User: The target is a putative nonribosomal peptide synthetase from Streptomyces, possibly just one domain of it. Where does my 90-residue minibinder sit on it?

Target sequence: MAERVRKIWAEVLEVTPESIDIHHGDFFELGGYSLLALQAIGRLLAEYGVGEIESVELEGALLNRLFDNPTAIGQAECLVAAGYGAGDA

Starting binder: GPYAGLSPTERRKAMPRDRVLRLYRYKQILQPRLSAIFAQREPDLGRPRAVYQRVLAGIRSPFTREDVEALFPYLMTVNSRRHAARMAAA

Here is the predicted structure of the unmutated complex.
Amino acid sequence: MAERVRKIWAEVLEVTPESIDIHHGDFFELGGYSLLALQAIGRLLAEYGVGEIESVELEGALLNRLFDNPTAIGQAECLVAAGYGAGDA
Amino acid sequence: GPYAGLSPTERRKAMPRDRVLRLYRYKQILQPRLSAIFAQREPDLGRPRAVYQRVLAGIRSPFTREDVEALFPYLMTVNSRRHAARMAAA
Repeated sequence: MAERVRKIWAEVLEVTPESIDIHHGDFFELGGYSLLALQAIGRLLAEYGVGEIESVELEGALLNRLFDNPTAIGQAECLVAAGYGAGDA
Repeated sequence: GPYAGLSPTERRKAMPRDRVLRLYRYKQILQPRLSAIFAQREPDLGRPRAVYQRVLAGIRSPFTREDVEALFPYLMTVNSRRHAARMAAA
């Protein structure tokens, strides 16, 4: 679950995927701040095949979810709720 | 990074969501203009620079020049990748 999110976070944050707990790993505590948050979300949108137009609104939703629950599973759940990556959450 | 050595609680206090929100709001201003430029078959790459310079000239609180300076290269990369993908699909 949320494996694609974990891999992308690891790449953006320059840590190993194994160092990220999918359920409890906090993006901001892992060093993800400022532009890194936008980079991670942008790469998730591309990874999940979200079209350019749909990405405008979903980016905001992913950012809001990141502030409310900054976990990889939280991002995956948001994407699944929007109709992407049905097996990831 | 600037937050190395801080506890999780200290990082949460030192990593304000306001900075991320500022970058996001500037992205919302810049991206439609950049999208329009990069929608062309042969984008005029001087136009993104002009857009960027106008934004820098108009910066006021709560926005900072450093935020916009970091954001622009990222947006150029994103838009260039989208343009290339569109051309490959055509």

Advisor: It covers a mostly helical site, where the target's Leu35, Leu38, Leu63 and Phe67 offer hydrophobic surface and its Asp26, Glu29, Glu52 and Glu59 offer negative charge. The binder meets them with helices 1 and 3. All structures and binding outcomes here are computed, and none is backed by experiment.

User: In the binder, loop residue Tyr3 has no stable target contact, while Tyr24 in helix 1 packs against the target's Leu38, Glu59 and Leu63. Does Y3H/Y24T compromise binding relative to the start?

Advisor: Yes, predicted binding suffers badly, and the mutant has no reliable placement. Threonine probably cannot fill the space of the aromatic ring, though the loop swap may contribute.

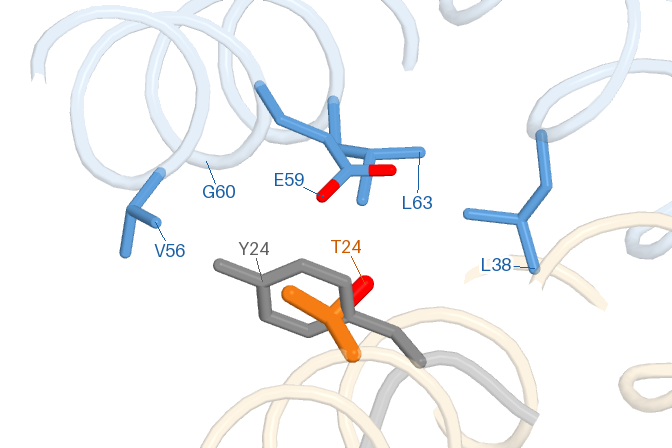
Y24T is shown with target Leu38, Val56, Glu59, Gly60 and Leu63, with the old side chain gray, the new one orange and target residues blue. Here and below, any dashes link polar atoms that lie close in one sampled model; the description keeps to bonds found in a majority of the models.

User: Binder Thr9 and Ser35 in helix 1 lack steady contacts. Tyr74 in helix 3 lies against target Leu35 and Gln39 and hydrogen-bonds to the Leu38 backbone. Would T9S/S35A/Y74W be worth keeping?

Advisor: No, predicted binding declines sharply, and no dependable pose emerges. Tryptophan is bulkier and lacks tyrosine's hydroxyl, which makes it a plausible culprit, but it is not isolated.

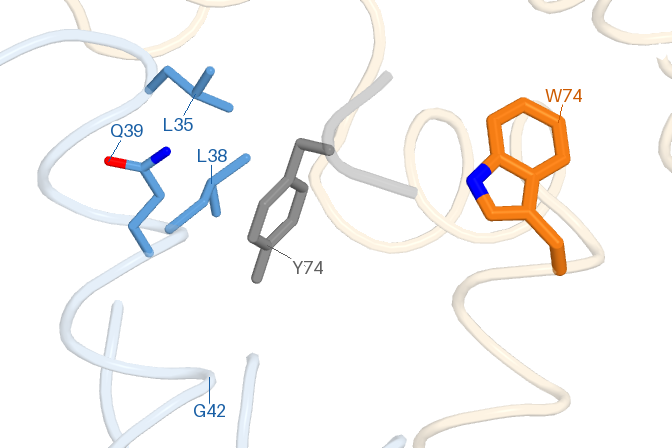
Y74W is laid onto the earlier design's pose beside target Leu35, Leu38, Gln39 and Gly42.

User: In binder helix 1, Arg19 touches target Ser34 and Leu21 touches target Phe67. In helix 3, Arg82 forms a salt bridge with target Glu52. Describe the predicted consequence of R19L/L21D/R82N.

Advisor: Decline. It is large, and the pose becomes uncertain. Aspartate brings charge to a hydrophobic contact and asparagine cannot keep the salt bridge, so several losses may add up.

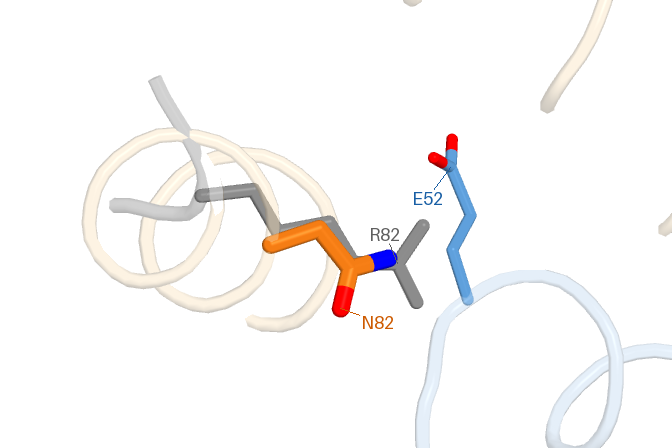
R82N is shown with target Glu52.

User: Binder Leu23 in helix 1 rests on target Ser34 and Leu35. What consequence does Y3V/L23Y, which also changes the noncontacting loop tyrosine, have for binding?

Advisor: Binding is predicted to weaken, and the binder cannot be placed with confidence. The ring may be too large for leucine's spot, although either swap could be responsible.

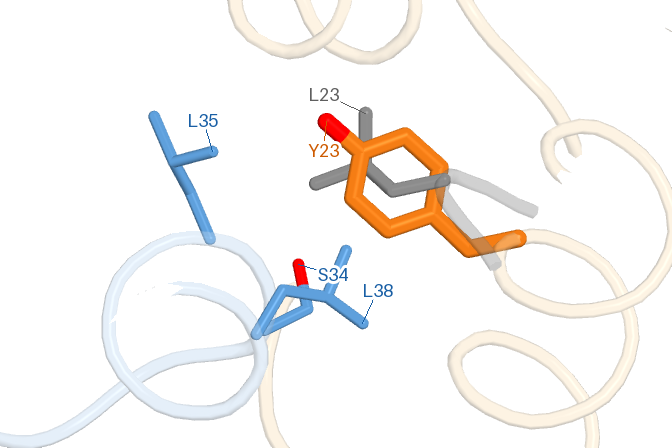
L23Y is shown with target Ser34, Leu35 and Leu38.

User: Binder Glu42 lies in a loop with no lasting target contact. Is complex formation favoured or disfavoured by E42R?

Advisor: Favoured, in the prediction, so this becomes the running best. Arg42 makes no steady contact either, but binder Arg17 gains a hydrogen bond to the backbone of target Phe67. A more positive binder may suit this acidic site.

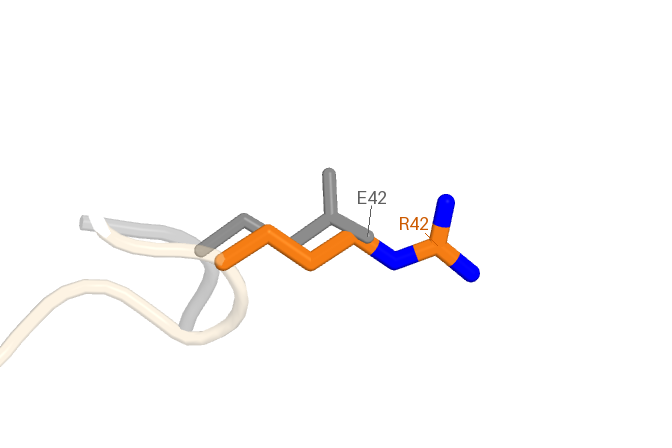
E42R is shown with no target residue near enough to draw.

User: Besides that hydrogen bond, binder Arg17 in helix 1 packs against target Phe67. Binder Arg19 and Leu23 meet target Ser34, and Leu23 also meets target Leu35. Does R17K/R19E/L23K compromise binding relative to the running best?

Advisor: Yes, severely, according to the prediction, which finds no trustworthy arrangement. Burying lysine in place of leucine and reversing the charge at position 19 could both be costly.

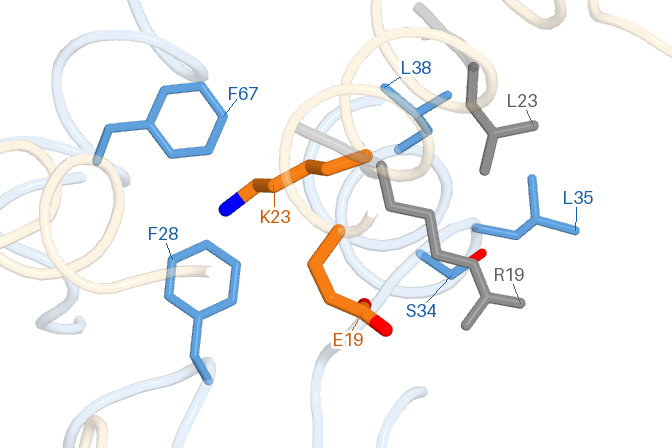
L23K and R19E are laid onto the earlier pose with target Phe28, Ser34, Leu35, Leu38 and Phe67.

User: Neither binder Ser35 nor Arg47, in helix 2, holds a target contact. If S35A/R47E were adopted, would it be worth keeping?

Advisor: No, expected binding falls steeply and the docking is unreliable. Direct contacts don't explain this, though added negative charge may be unwelcome.

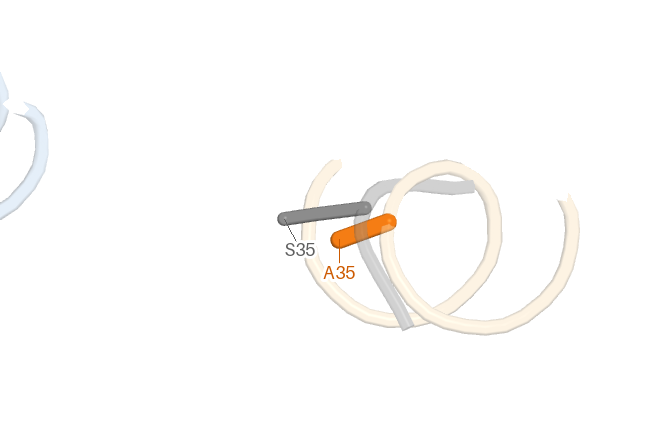
S35A is shown with no target residue in drawing range.

User: Binder Gln40 is a loop residue without a regular target partner. What is the predicted consequence of Q40G?

Advisor: Decline. The drop is large, with no convincing pose. Glycine might loosen the loop and unsettle the helices, but the contacts offer no explanation.

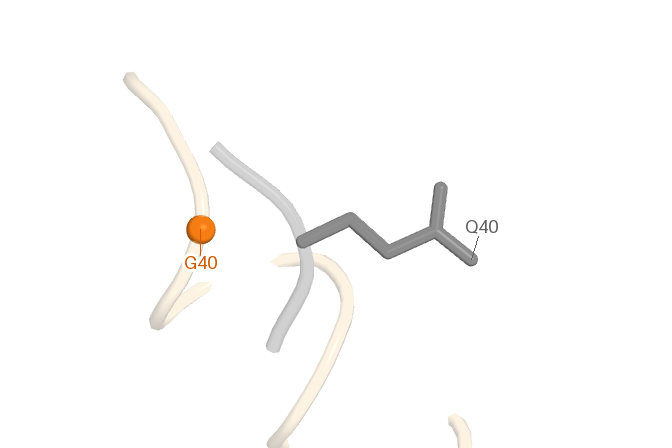
Q40G is shown without target residues, as none is close enough.

User: Binder Arg49 in helix 2 also has no steady contact. What does R49E do to binding?

Advisor: Modelled binding becomes much weaker, and the binder's position is unresolved. This lone swap supports the inference that charge matters even outside the interface.

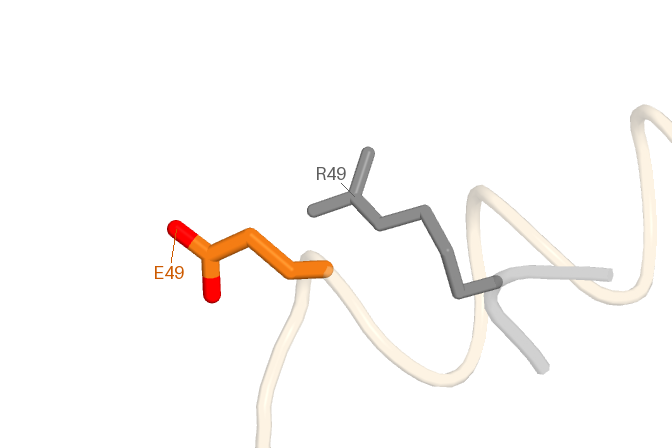
R49E is laid onto the earlier pose, with no target residue close enough to draw.

User: Binder Arg17, Arg19 and Arg82 contact target Phe67, Ser34 and Glu52, respectively. Is complex formation favoured or disfavoured by R17K/R19Y/R82K?

Advisor: Strongly disfavoured, as computed, with no well-defined complex. The lysines retain charge, so the cause may be their shorter reach, or the loss of charge at position 19.

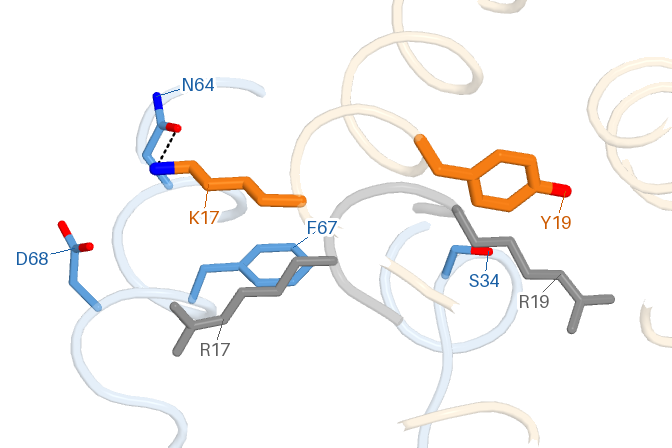
R17K and R19Y are shown with target Ser34, Asn64, Phe67 and Asp68.

User: Binder Leu71 in helix 3 only grazes target Leu35 and Leu38, while binder Arg19 leans on target Ser34. Does R19K/L71S compromise binding?

Advisor: Yes, predicted binding is far poorer, and the pose is doubtful. Serine may remove hydrophobic support beneath the interface, or position 19 may need arginine's particular shape.

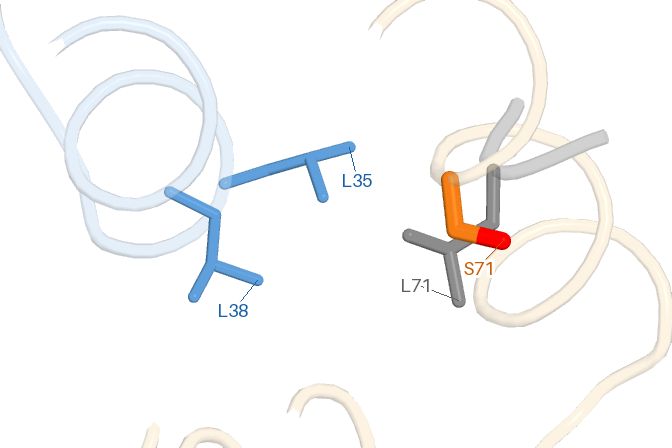
L71S is shown with target Leu35 and Leu38.

User: In binder helix 1, Pro16 packs against target Tyr33, while Gln31, like loop residue Gln40, has no stable partner. Would P16R/Q31L/Q40R be worth adopting?

Advisor: No, computed binding declines greatly, without a credible pose. The responsible swap is unclear, but extra positive charge evidently guarantees nothing.

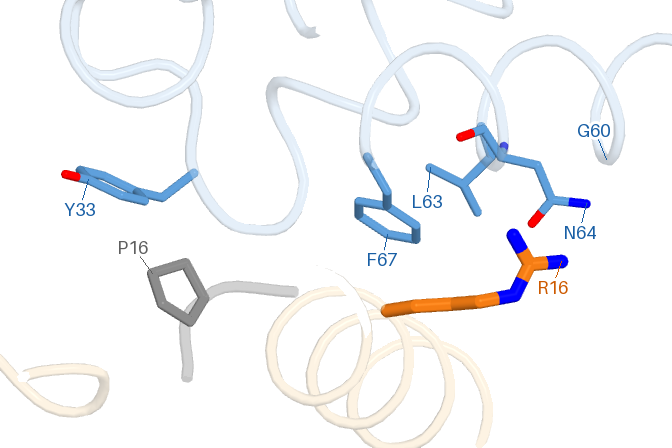
P16R is laid onto the earlier pose with target Tyr33, Gly60, Leu63, Asn64 and Phe67.

User: P16Q/P48A replaces that same proline beside target Tyr33, along with noncontacting binder Pro48 in helix 2. What is the predicted consequence?

Advisor: Improvement. It is large, and this mutant, which retains E42R, becomes the running best. Binder Gln16 now packs against target Phe28, while Ala48 makes no steady contact. Binder Arg17 loses its backbone hydrogen bond, and binder Val20 loses contact with target Ala37. The new packing may help, as may replacing prolines with residues better suited to helices, but neither swap can take sole credit.

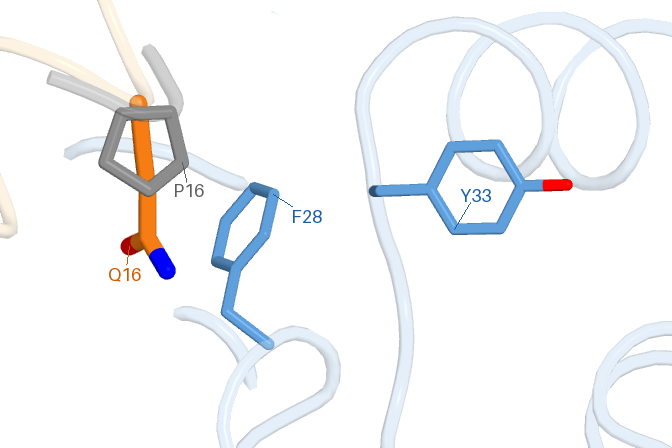
P16Q is shown with target Phe28 and Tyr33.

User: Binder Leu23 now touches target Ser34, Leu35 and Leu38, and binder Arg17 still lies against target Phe67. What consequence does R17V/L23Y have?

Advisor: Binding is expected to become much weaker, and no reliable pose remains. Both mutants with Tyr23 fare poorly, which suggests crowding, though valine also shortens the reach of position 17.

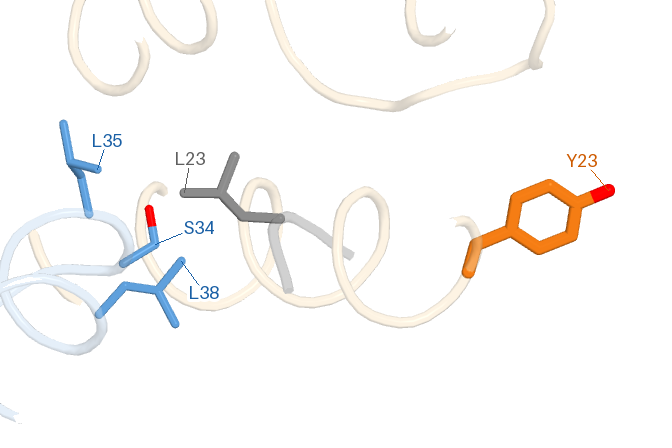
L23Y is laid onto the earlier pose with target Ser34, Leu35 and Leu38.

User: Binder Arg49 in helix 2 and Ser80 in helix 3 have no persistent contacts. Is complex formation favoured or disfavoured by R49E/S80E?

Advisor: Disfavoured, in the model. Neither glutamate engages the target steadily, although binder Val20 regains target Ala37. As with R49E alone, repulsion from the acidic target is a possible reason.

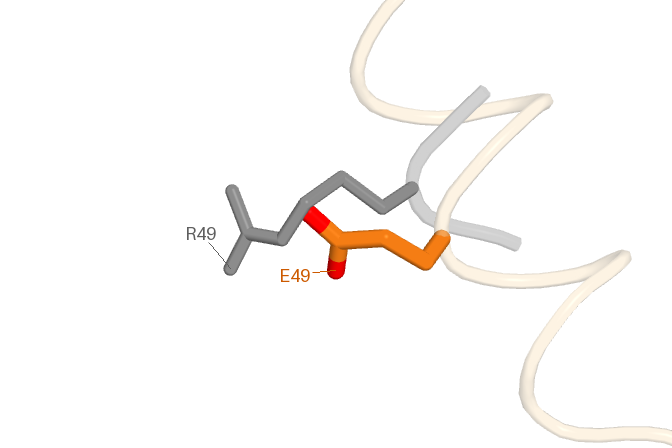
R49E is shown with no target residue near enough to include.

User: Binder Phe63, Thr77 and Ser80 all sit in helix 3 without steady target contacts. Does F63A/T77Q/S80A compromise binding relative to the running best?

Advisor: No, it is a predicted improvement, and all three swaps carry forward into the running best. The new residues also lack steady contacts, so the interface doesn't explain the gain. Alanine and glutamine favour helices and might stabilise this one.

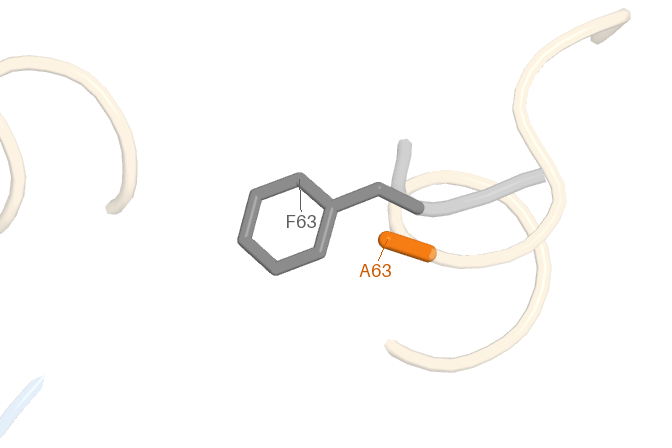
F63A is shown with no target residue within drawing distance.

User: Binder Lys27 in helix 1 packs against target Glu59 and forms a salt bridge with it. Would K27T be worth keeping?

Advisor: No, predicted binding declines. Thr27 only brushes target Leu38. Binder Leu23 loses its packing on that leucine, while binder Tyr74 gains a hydrogen bond to its backbone. That probably fails to repay the lost salt bridge.

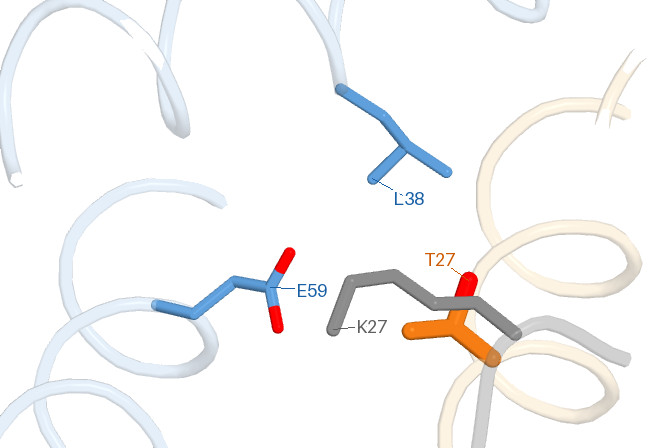
K27T is shown with target Leu38 and Glu59.

User: R17M changes only the binder arginine resting on target Phe67. Describe its predicted consequence.

Advisor: Decline. It is large, even though Met17 packs against target Phe28 and Phe67 and binder Lys13 gains a salt bridge to target Asp26. The added contacts don't explain the result; arginine's charge or guanidinium group may matter more than extra hydrophobic packing.

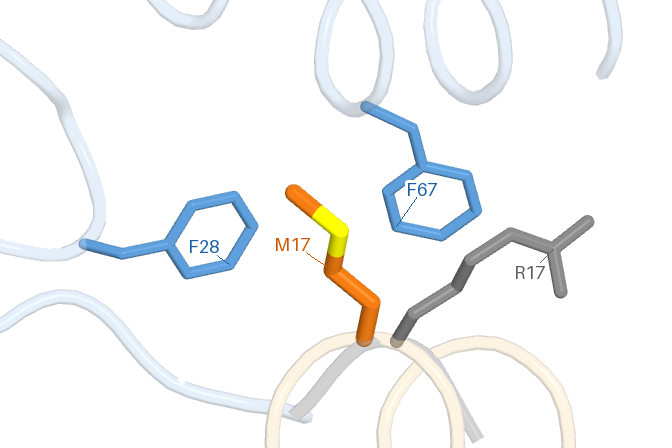
R17M is shown with target Phe28 and Phe67.

User: Binder Glu66 in helix 3 has no consistent target contact. What consequence does E66R have for binding?

Advisor: Essentially none; predicted binding is about the same, so the running best stays. Arg66 finds no steady partner, though binder Val20 picks up target Leu63. Any benefit from positive charge seems to depend on position or background.

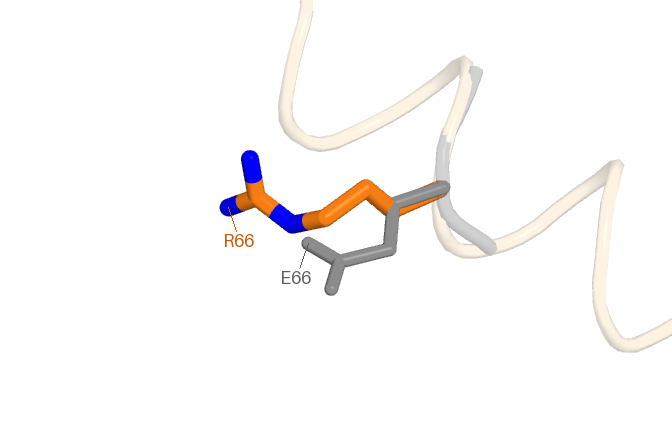
E66R is shown with no target residue close enough to appear.

User: Which design is best overall?

Advisor: The one carrying P16Q/E42R/P48A/F63A/T77Q/S80A. It is predicted to bind far better than the start, with a confidently modelled interface.

Its sequence is: GPYAGLSPTERRKAMQRDRVLRLYRYKQILQPRLSAIFAQRRPDLGRARAVYQRVLAGIRSPATREDVEALFPYLMQVNARRHAARMAAA

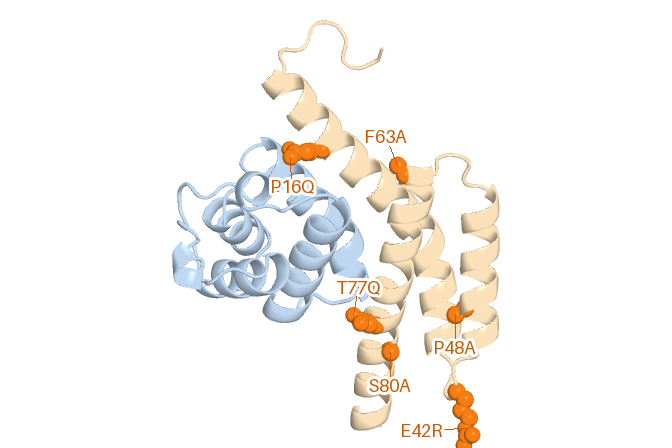
The whole final complex is shown with the target pale blue, the binder pale orange and side chains that differ from the start as orange spheres.

User: What does this target want from a binder?

Advisor: The predictions favour a hydrophobic centre bordered by positive charge. Binder Val20, Leu21 and Leu23 supply compact nonpolar side chains over target Ser34, Leu35, Ala37, Leu38 and Phe67. Binder Tyr24 lays a ring against target Leu38, Glu59 and Leu63, and binder Tyr74 does so against target Leu35 and Gln39.

Around them, the favoured design pairs Lys27 with target Glu59, and Arg82 and Arg86 with target Glu52. It also places Gln16 on target Phe28, Arg17 on target Phe67 and Arg19 on target Ser34. Single swaps support Arg17 and Lys27 most directly; the other preferences rest on combined swaps or modelled contacts alone.

Away from the interface, the predictions favour arginine at binder position 42 and, tentatively, helix-friendly residues. They argue against glutamate at 49 and glycine at 40 and, less certainly, against shrinking Tyr24, enlarging Leu23 or Tyr74, or putting charge into the hydrophobic centre.